Biochemist: The target is a hemerythrin domain-containing protein from a Deltaproteobacteria bacterium.

Its sequence: MTIFELLARKHGEIDALFHQTHDALAASPDQARTWFDLLSANLIACMRAENAVVYPRFAHLAGLEDEVIQAIREHDRIEQAVNHLRLVPLTQDAWQGALTRLQVMVTNHVETEDWILFPVACLRLSTAEATKIGEEFAAYEPIAASVASPSITYDMEARCDLEWRAPAPTRFETAPPTVLIEHAA

The starting minibinder: MTDAERHAALIARVREHLKEAIPDQDDLDRLVAAYGEYVFSPDRLDRIVRKLAGMTPEEIRARVLG

A model of the two together, with the target as the first chain:
Amino acid sequence: MTIFELLARKHGEIDALFHQTHDALAASPDQARTWFDLLSANLIACMRAENAVVYPRFAHLAGLEDEVIQAIREHDRIEQAVNHLRLVPLTQDAWQGALTRLQVMVTNHVETEDWILFPVACLRLSTAEATKIGEEFAAYEPIAASVASPSITYDMEARCDLEWRAPAPTRFETAPPTVLIEHAA
Amino acid sequence: MTDAERHAALIARVREHLKEAIPDQDDLDRLVAAYGEYVFSPDRLDRIVRKLAGMTPEEIRARVLG
Repeated sequence: MTIFELLARKHGEIDALFHQTHDALAASPDQARTWFDLLSANLIACMRAENAVVYPRFAHLAGLEDEVIQAIREHDRIEQAVNHLRLVPLTQDAWQGALTRLQVMVTNHVETEDWILFPVACLRLSTAEATKIGEEFAAYEPIAASVASPSITYDMEARCDLEWRAPAPTRFETAPPTVLIEHAA
Repeated sequence: MTDAERHAALIARVREHLKEAIPDQDDLDRLVAAYGEYVFSPDRLDRIVRKLAGMTPEEIRARVLG
């Protein structure tokens, strides 16, 4: 499975989890928080895996370094918004407003990937290279939430934001189960 | 129109807009196939089509072939 196929599935699953969280909010805040915990775990794991194993390969493509830097900054802001939403009172109005803002941020971020990163990377990577990145993503993504978060806090001014080339490979042997929503189609 | 039928129609429109910008037929076929494979939402694909429709072939080439 190529990285493009894997990311397409992940983005569809995240969209479905947003819908489930909104629907549950109409029923009760407790149900919405249960769905939100699943949404946030999948979203953070996907973003961390993109930062660690996907974006470095894309940054070496012509014209993509700036786009990757911006995408990593968007990931940091999205993760901050997730953490904020965990602290928002369970009143439906405050929670719904914060969830809607998070969804707008994620939707805009995914559209940037659909427009710029993935079309260009699709033309520049062989099927073999895209499959290799997909294998690394699939190995990393299940454990991304349990690994120290080097991509959340980074020096935006002084250093290359792509220092992940040092992650220890042995961390990929311990993969937690991934919880998936049925289908997006 | 079903979501699957709408998705297929939107992929055909993506090809239509990319055809003049991407001269290599194999590259065109790969890119169109990638949009069909990884953009599941017809609503997201429709936004892509609208953005492509607002671009010249030269602008599209610069974005994609860079």

Structural biologist: All the structures and binding outcomes here are computed predictions, with nothing measured experimentally.

Biochemist: The first candidate is p.Arg47His/p.Lys51Trp. What does that do to the binder?

Structural biologist: Arg47 forms a salt bridge with target Glu111, and Lys51 lies against target Trp115. Predicted binding is weaker, so the start remains the working design. No reliable pose emerges. Losing positive charge near Glu111 may hurt, but neither swap is isolated.

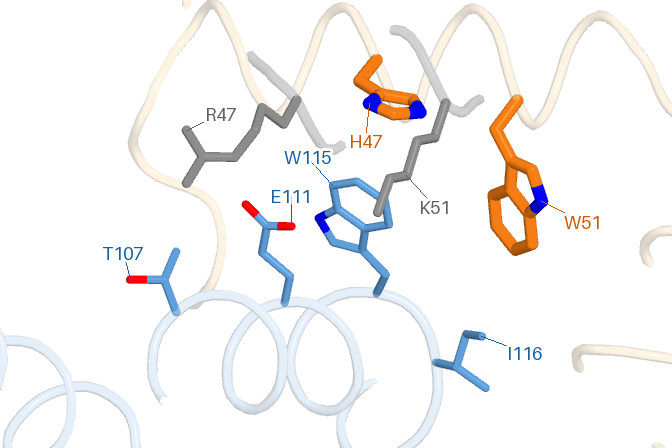
The p.Arg47His/p.Lys51Trp swaps, with old side chains gray, new ones orange, and target residues, including Glu111 and Trp115, blue. Dashes in these pictures mark polar contacts in a single prediction; only those that persist from model to model count as bonds in the text.

Biochemist: What about p.Tyr38Arg/p.Arg44Leu?

Structural biologist: Tyr38 touches target Phe4 and Phe118, while Arg44 pairs with target Asp15 and Asp114. This is a predicted loss, and the binder cannot be placed with confidence. Leucine cannot make those salt bridges, though either swap could be responsible.

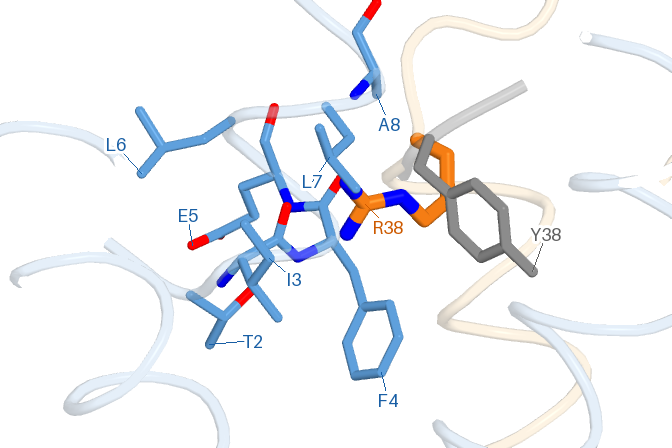
The p.Tyr38Arg swap overlaid on the earlier pose, near target Phe4 and Glu5.

Biochemist: And p.Arg15Tyr/p.Tyr38Asn?

Structural biologist: Binder Arg15 has no consistent partner, and Tyr38 sits in a loop against those two target phenylalanines. Predicted binding is essentially unchanged, so the working design stays. Neither new residue holds a contact. The pose shifts, and binder Tyr35 trades packing on target Pro119 for a hydrogen bond to the target's Asp114 backbone.

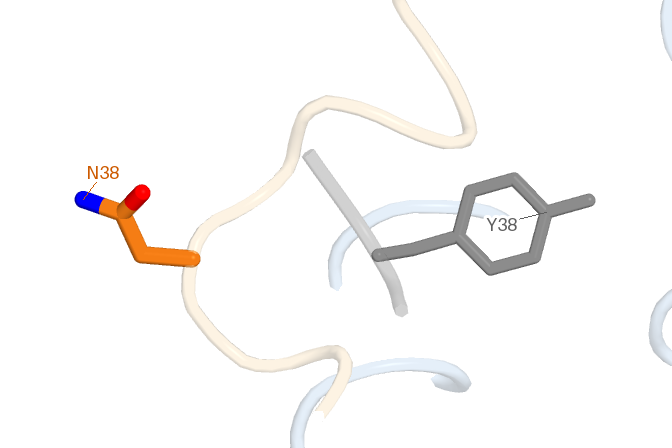
The p.Tyr38Asn swap, with the old binder overlaid on the new pose.

Biochemist: What does p.Tyr38Asn do alone?

Structural biologist: It removes the same ring from target Phe4 and Phe118. Predicted binding is stronger, and this becomes the working design. Asn38 still touches Phe4, binder Arg63 gains a salt bridge to target Glu67, and binder Arg44 loses its bridge to target Asp114. A smaller residue may fit this loop better, a benefit p.Arg15Tyr apparently cancels.

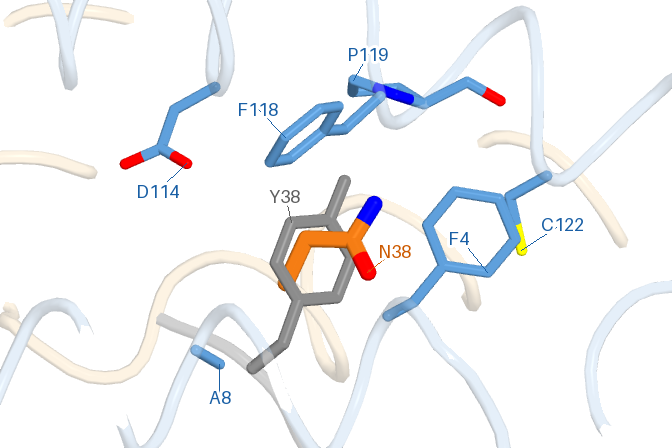
The p.Tyr38Asn swap beside target Phe4 and Phe118.

Biochemist: How does p.Val64Thr/p.Leu65Arg fare?

Structural biologist: In the fourth helix, Val64 makes a backbone hydrogen bond with target Arg124, which Leu65 only grazes. The predicted loss is large, with no dependable pose. Arginine might repel Arg124, or two more polar side chains might unsettle the helix's packing.

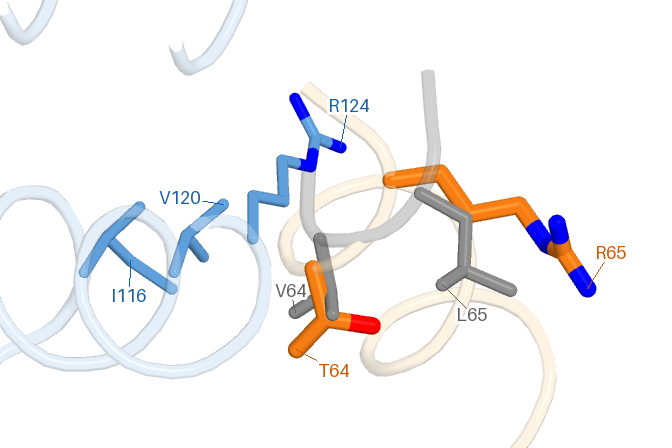
The p.Val64Thr/p.Leu65Arg swaps near target Val120 and Arg124.

Biochemist: What happens with p.His7Leu/p.Arg44Leu?

Structural biologist: His7 has no lasting target contact, while Arg44 bridges to target Asp15 and rests on target Val110. Predicted binding is much weaker, and the placement is uncertain. Both candidates containing Leu44 lose ground, which suggests the arginine matters, although each includes another swap.

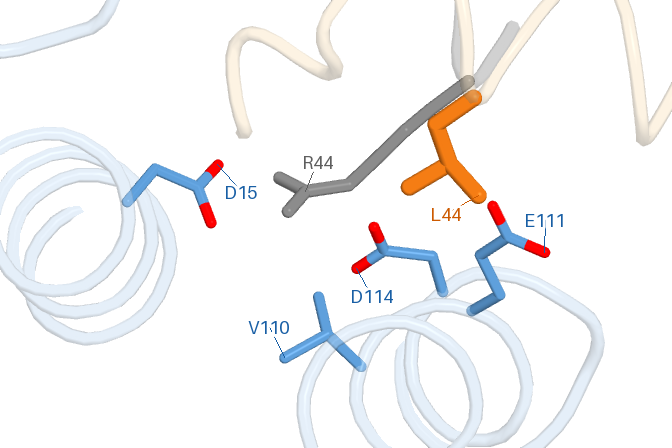
The p.Arg44Leu swap on the earlier pose, near target Asp15, Val110 and Asp114.

Biochemist: And p.Arg63Phe?

Structural biologist: Arg63 pairs with target Glu67 and leans on target Ile116. Replacing it brings a large predicted loss and no trustworthy pose. Phenylalanine could offer packing but no charge, so the salt bridge probably matters.

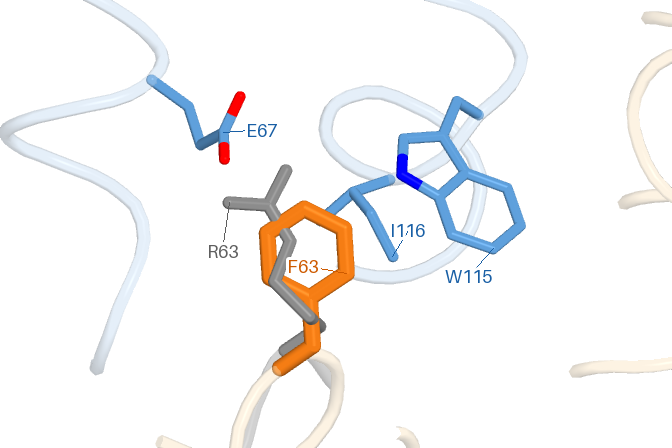
The p.Arg63Phe swap on the earlier pose, near target Glu67 and Ile116.

Biochemist: What about reversing a charge with p.Lys51Glu?

Structural biologist: Lys51, in the third helix, lies against target Trp115. Predicted binding is far weaker, and the new contacts are unresolved. Lysine's long chain and positive tip suit an aromatic ring, whereas glutamate is shorter and may be repelled by target Glu111.

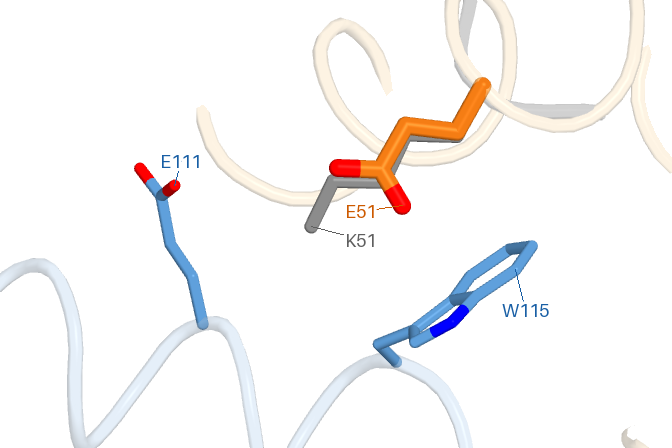
The p.Lys51Glu swap on the earlier pose, beside target Glu111 and Trp115.

Biochemist: And next door, p.Leu52Lys?

Structural biologist: Leu52 also touches target Trp115. This too is a large predicted loss, without a settled pose. The position probably needs a nonpolar side chain, since burying a charge is costly.

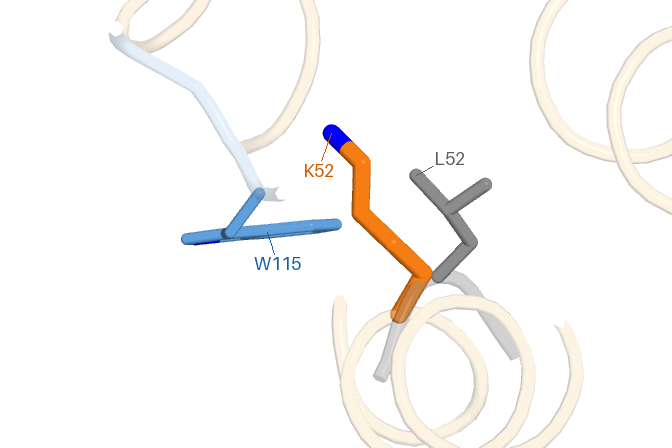
The p.Leu52Lys swap on the earlier pose, beside target Trp115.

Biochemist: What comes of p.Ala34His/p.Pro42Leu?

Structural biologist: Ala34 meets target Pro119 and Cys122, while Pro42 has no regular partner. The pair gives a predicted gain, and both enter the working design. In a shifted pose, His34 keeps alanine's contacts and also reaches target Phe4 and Phe118. Binder Arg30 hydrogen-bonds to the target's Cys122 backbone, though binder Arg63 loses its bridge. The histidine ring may fill the aromatic patch better, but Leu42, despite making no steady contact, could contribute by reshaping the third helix.

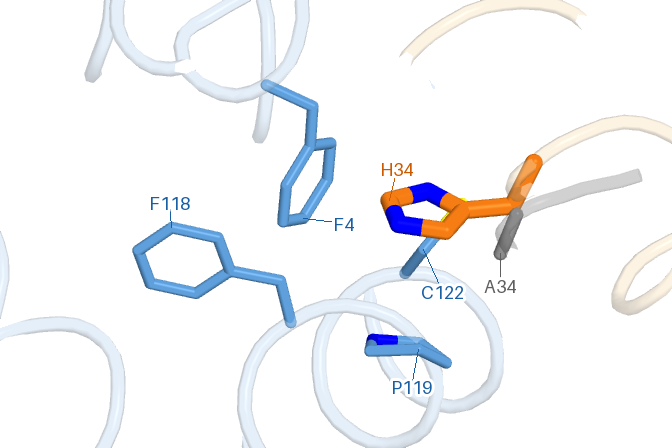
The p.Ala34His swap among target Phe4, Phe118, Pro119 and Cys122.

Biochemist: How about p.Leu31Tyr/p.Val64Ile?

Structural biologist: Leu31 sits against target Pro119 and Leu123, and Val64 has its backbone bond to target Arg124. Predicted binding is stronger, so both carry forward. Tyr31 covers target Pro119 and Val120, and Ile64 keeps the backbone bond. Binder Tyr35 gains a hydrogen bond to the target's Asp114 backbone, and binder Arg63 regains target Glu67. The larger side chains may fit this nonpolar stretch better, though their shares cannot be separated.

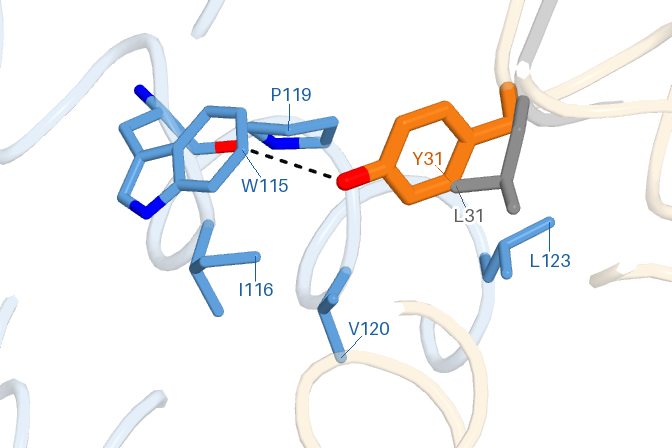
The p.Leu31Tyr swap near target Pro119, Val120 and Leu123.

Biochemist: What does p.Asp43Ser do?

Structural biologist: Asp43, in the third helix, has no persistent target contact. Predicted binding nevertheless becomes much weaker. Ser43 has none either, but binder Arg44 loses packing on target Glu111 and Asp114, while binder Arg47 picks up target Thr107 and Asn108. Aspartate may help position those arginines, an indirect explanation at best.

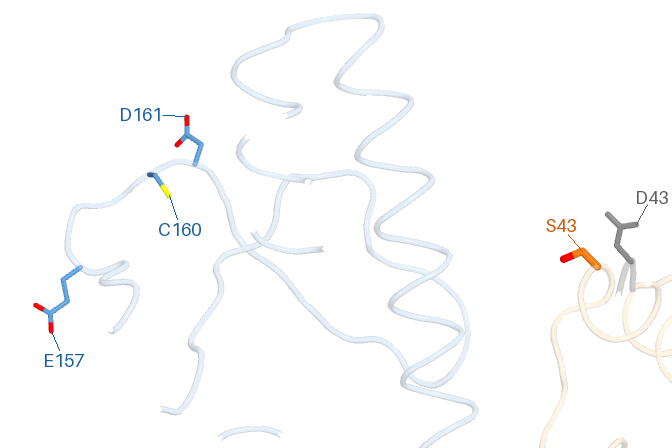
The p.Asp43Ser swap with target Glu157, Cys160 and Asp161.

Biochemist: And p.Ser41Asp/p.Arg44Lys?

Structural biologist: Ser41 has no stable partner. Arg44 now lies along target Val110, Glu111 and Asp114, forming a salt bridge with the aspartate. The result is a large predicted loss. Lys44 keeps the bridge but misses Val110, binder Ile48 leaves target Asp114, and Asp41 finds no steady contact. Charge alone may be insufficient at position 44, or the added acid may disturb the loop.

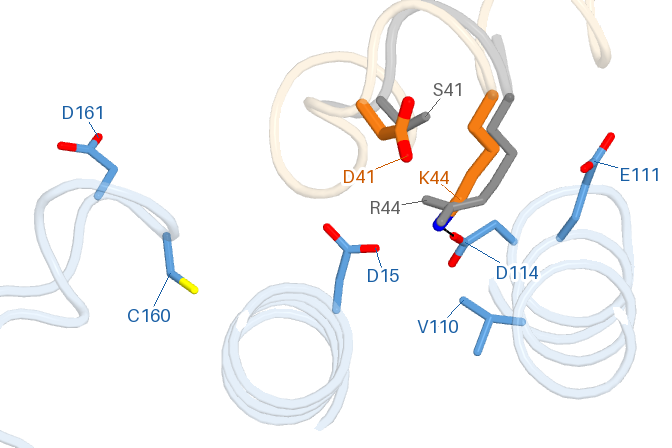
The p.Ser41Asp/p.Arg44Lys swaps with target Val110, Glu111 and Asp114.

Biochemist: Where does p.Asp27Ser/p.Tyr31Trp land?

Structural biologist: Asp27 touches target Leu123, and Tyr31 covers target Pro119 and Val120. Predicted binding is far weaker. Ser27 only brushes Leu123. Trp31 adds target Ile116 and Leu123, but binder Arg30 and Tyr35 lose hydrogen bonds to the target backbone. The bulkier ring may displace its neighbours, although the serine could also be responsible.

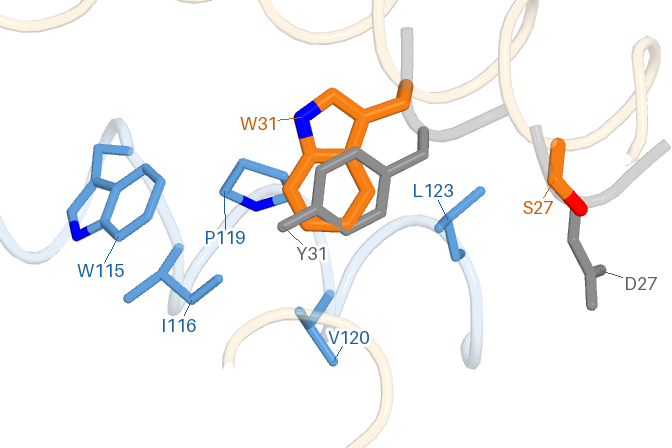
The p.Asp27Ser/p.Tyr31Trp swaps near target Ile116, Pro119, Val120 and Leu123.

Biochemist: What about p.Arg61Ala?

Structural biologist: Arg61, in the fourth helix, does not steadily engage the target. The swap yields a predicted gain and joins the working design. Ala61 makes no regular contact either, but the pose moves. Binder Phe40 meets target Asp114, binder Arg44 hydrogen-bonds to the target's Ala8 backbone, and binder Arg47 reaches target Thr107, while some other packing is lost. The benefit seems indirect, and the contacts do not establish its cause.

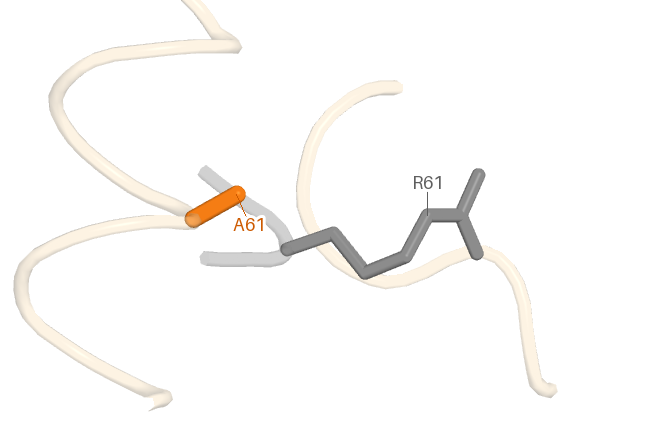
The p.Arg61Ala swap, with no target residue close enough to draw.

Biochemist: And p.Phe40Gly?

Structural biologist: Phe40 rests against target Asp114 from the loop. Without it, predicted binding is much weaker. Gly40 holds no contact, and binder Tyr35 and Arg44 lose their hydrogen bonds to the target backbone, despite new contacts elsewhere. Glycine removes bulk and may leave the loop too flexible.

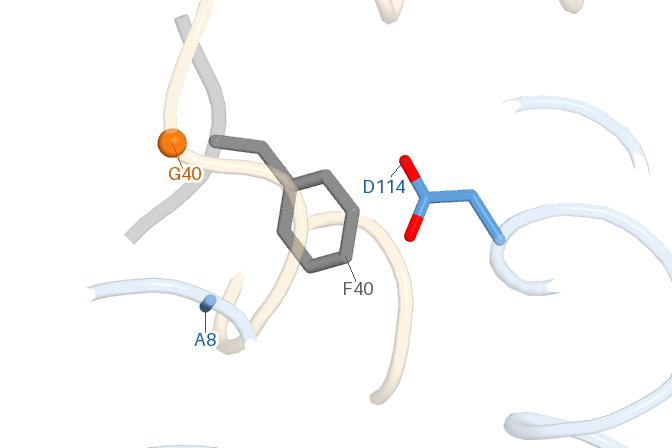
The p.Phe40Gly swap near target Ala8 and Asp114.

Biochemist: How does p.Arg47His do by itself?

Structural biologist: Arg47 now leans on target Thr107. There is a large predicted loss, with no convincing pose. Histidine is shorter and mostly neutral, so it may lack the reach or charge this site favors.

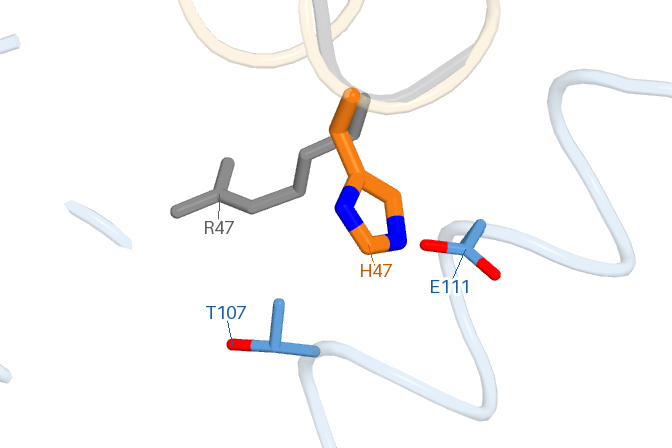
The p.Arg47His swap on the earlier pose, near target Thr107 and Glu111.

Biochemist: What happens with p.Tyr31Ser/p.Tyr35Phe?

Structural biologist: Both tyrosines touch target Pro119 and hydrogen-bond to the target backbone, Tyr31 at Trp115 and Tyr35 at Asp114. Tyr31 also covers target Val120 and Leu123. Predicted binding ends up far weaker. The pose shifts, leaving Ser31 skimming Leu123 and Phe35 against Trp115 and Pro119. Losing both bonds and the ring at position 31 probably explains it, though neither swap is isolated.

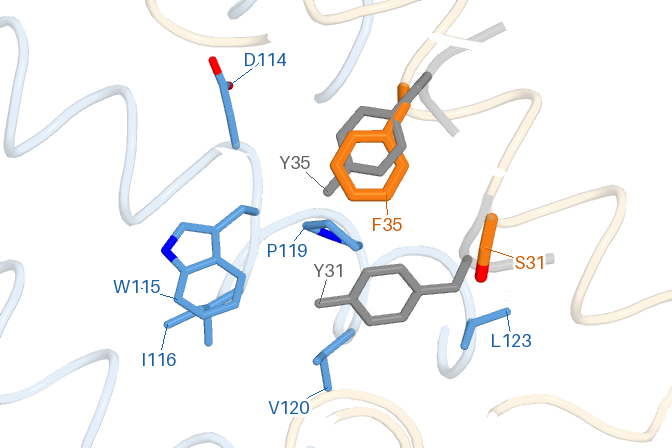
The p.Tyr31Ser/p.Tyr35Phe swaps near target Asp114, Trp115, Pro119 and Leu123.

Biochemist: Which design is best overall?

Structural biologist: The one carrying p.Leu31Tyr/p.Ala34His/p.Tyr38Asn/p.Pro42Leu/p.Arg61Ala/p.Val64Ile. Its predicted binding is far stronger than the start's, and its interface is modelled with confidence.

Its sequence: MTDAERHAALIARVREHLKEAIPDQDDLDRYVAHYGENVFSLDRLDRIVRKLAGMTPEEIAARILG

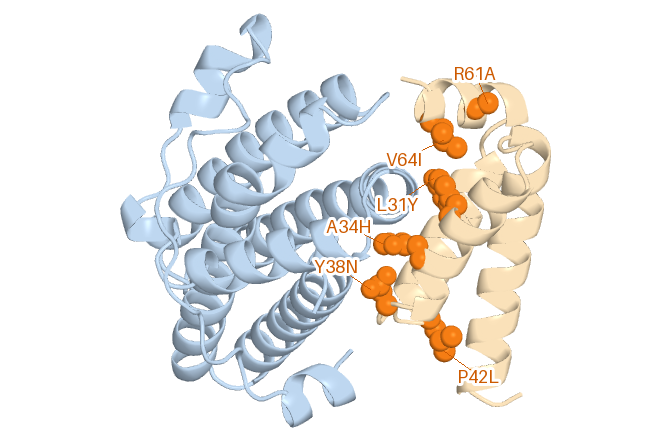
The whole final complex, with the target pale blue, the binder pale orange, and side chains that differ from the start as orange spheres.

Biochemist: So what does this target want from a binder?

Structural biologist: The predictions favor rings over the target's nonpolar patch of Phe4, Phe118, Pro119, Val120 and Leu123. Binder Tyr31 and Tyr35 combine packing with hydrogen bonds to the target backbone, alongside His34, a compact Asn38 and nonpolar Ile64. Target Trp115 is surrounded by binder Ile48, Lys51, Leu52 and Met55. Arginine is favored at binder positions 44, 47 and 63, facing target Asp114, Thr107 and Glu67 respectively. The binder also does better with Phe40 in its loop, and with Asp43 and Ala61, which seem to act indirectly.

Single swaps in the binder argue against glycine at 40, serine at 43, histidine at 47, an acid at 51, lysine at 52 and phenylalanine at 63. Paired swaps suggest, less firmly, avoiding replacements for Arg44, serine or tryptophan at 31, phenylalanine at 35, and polar side chains at 64 and 65.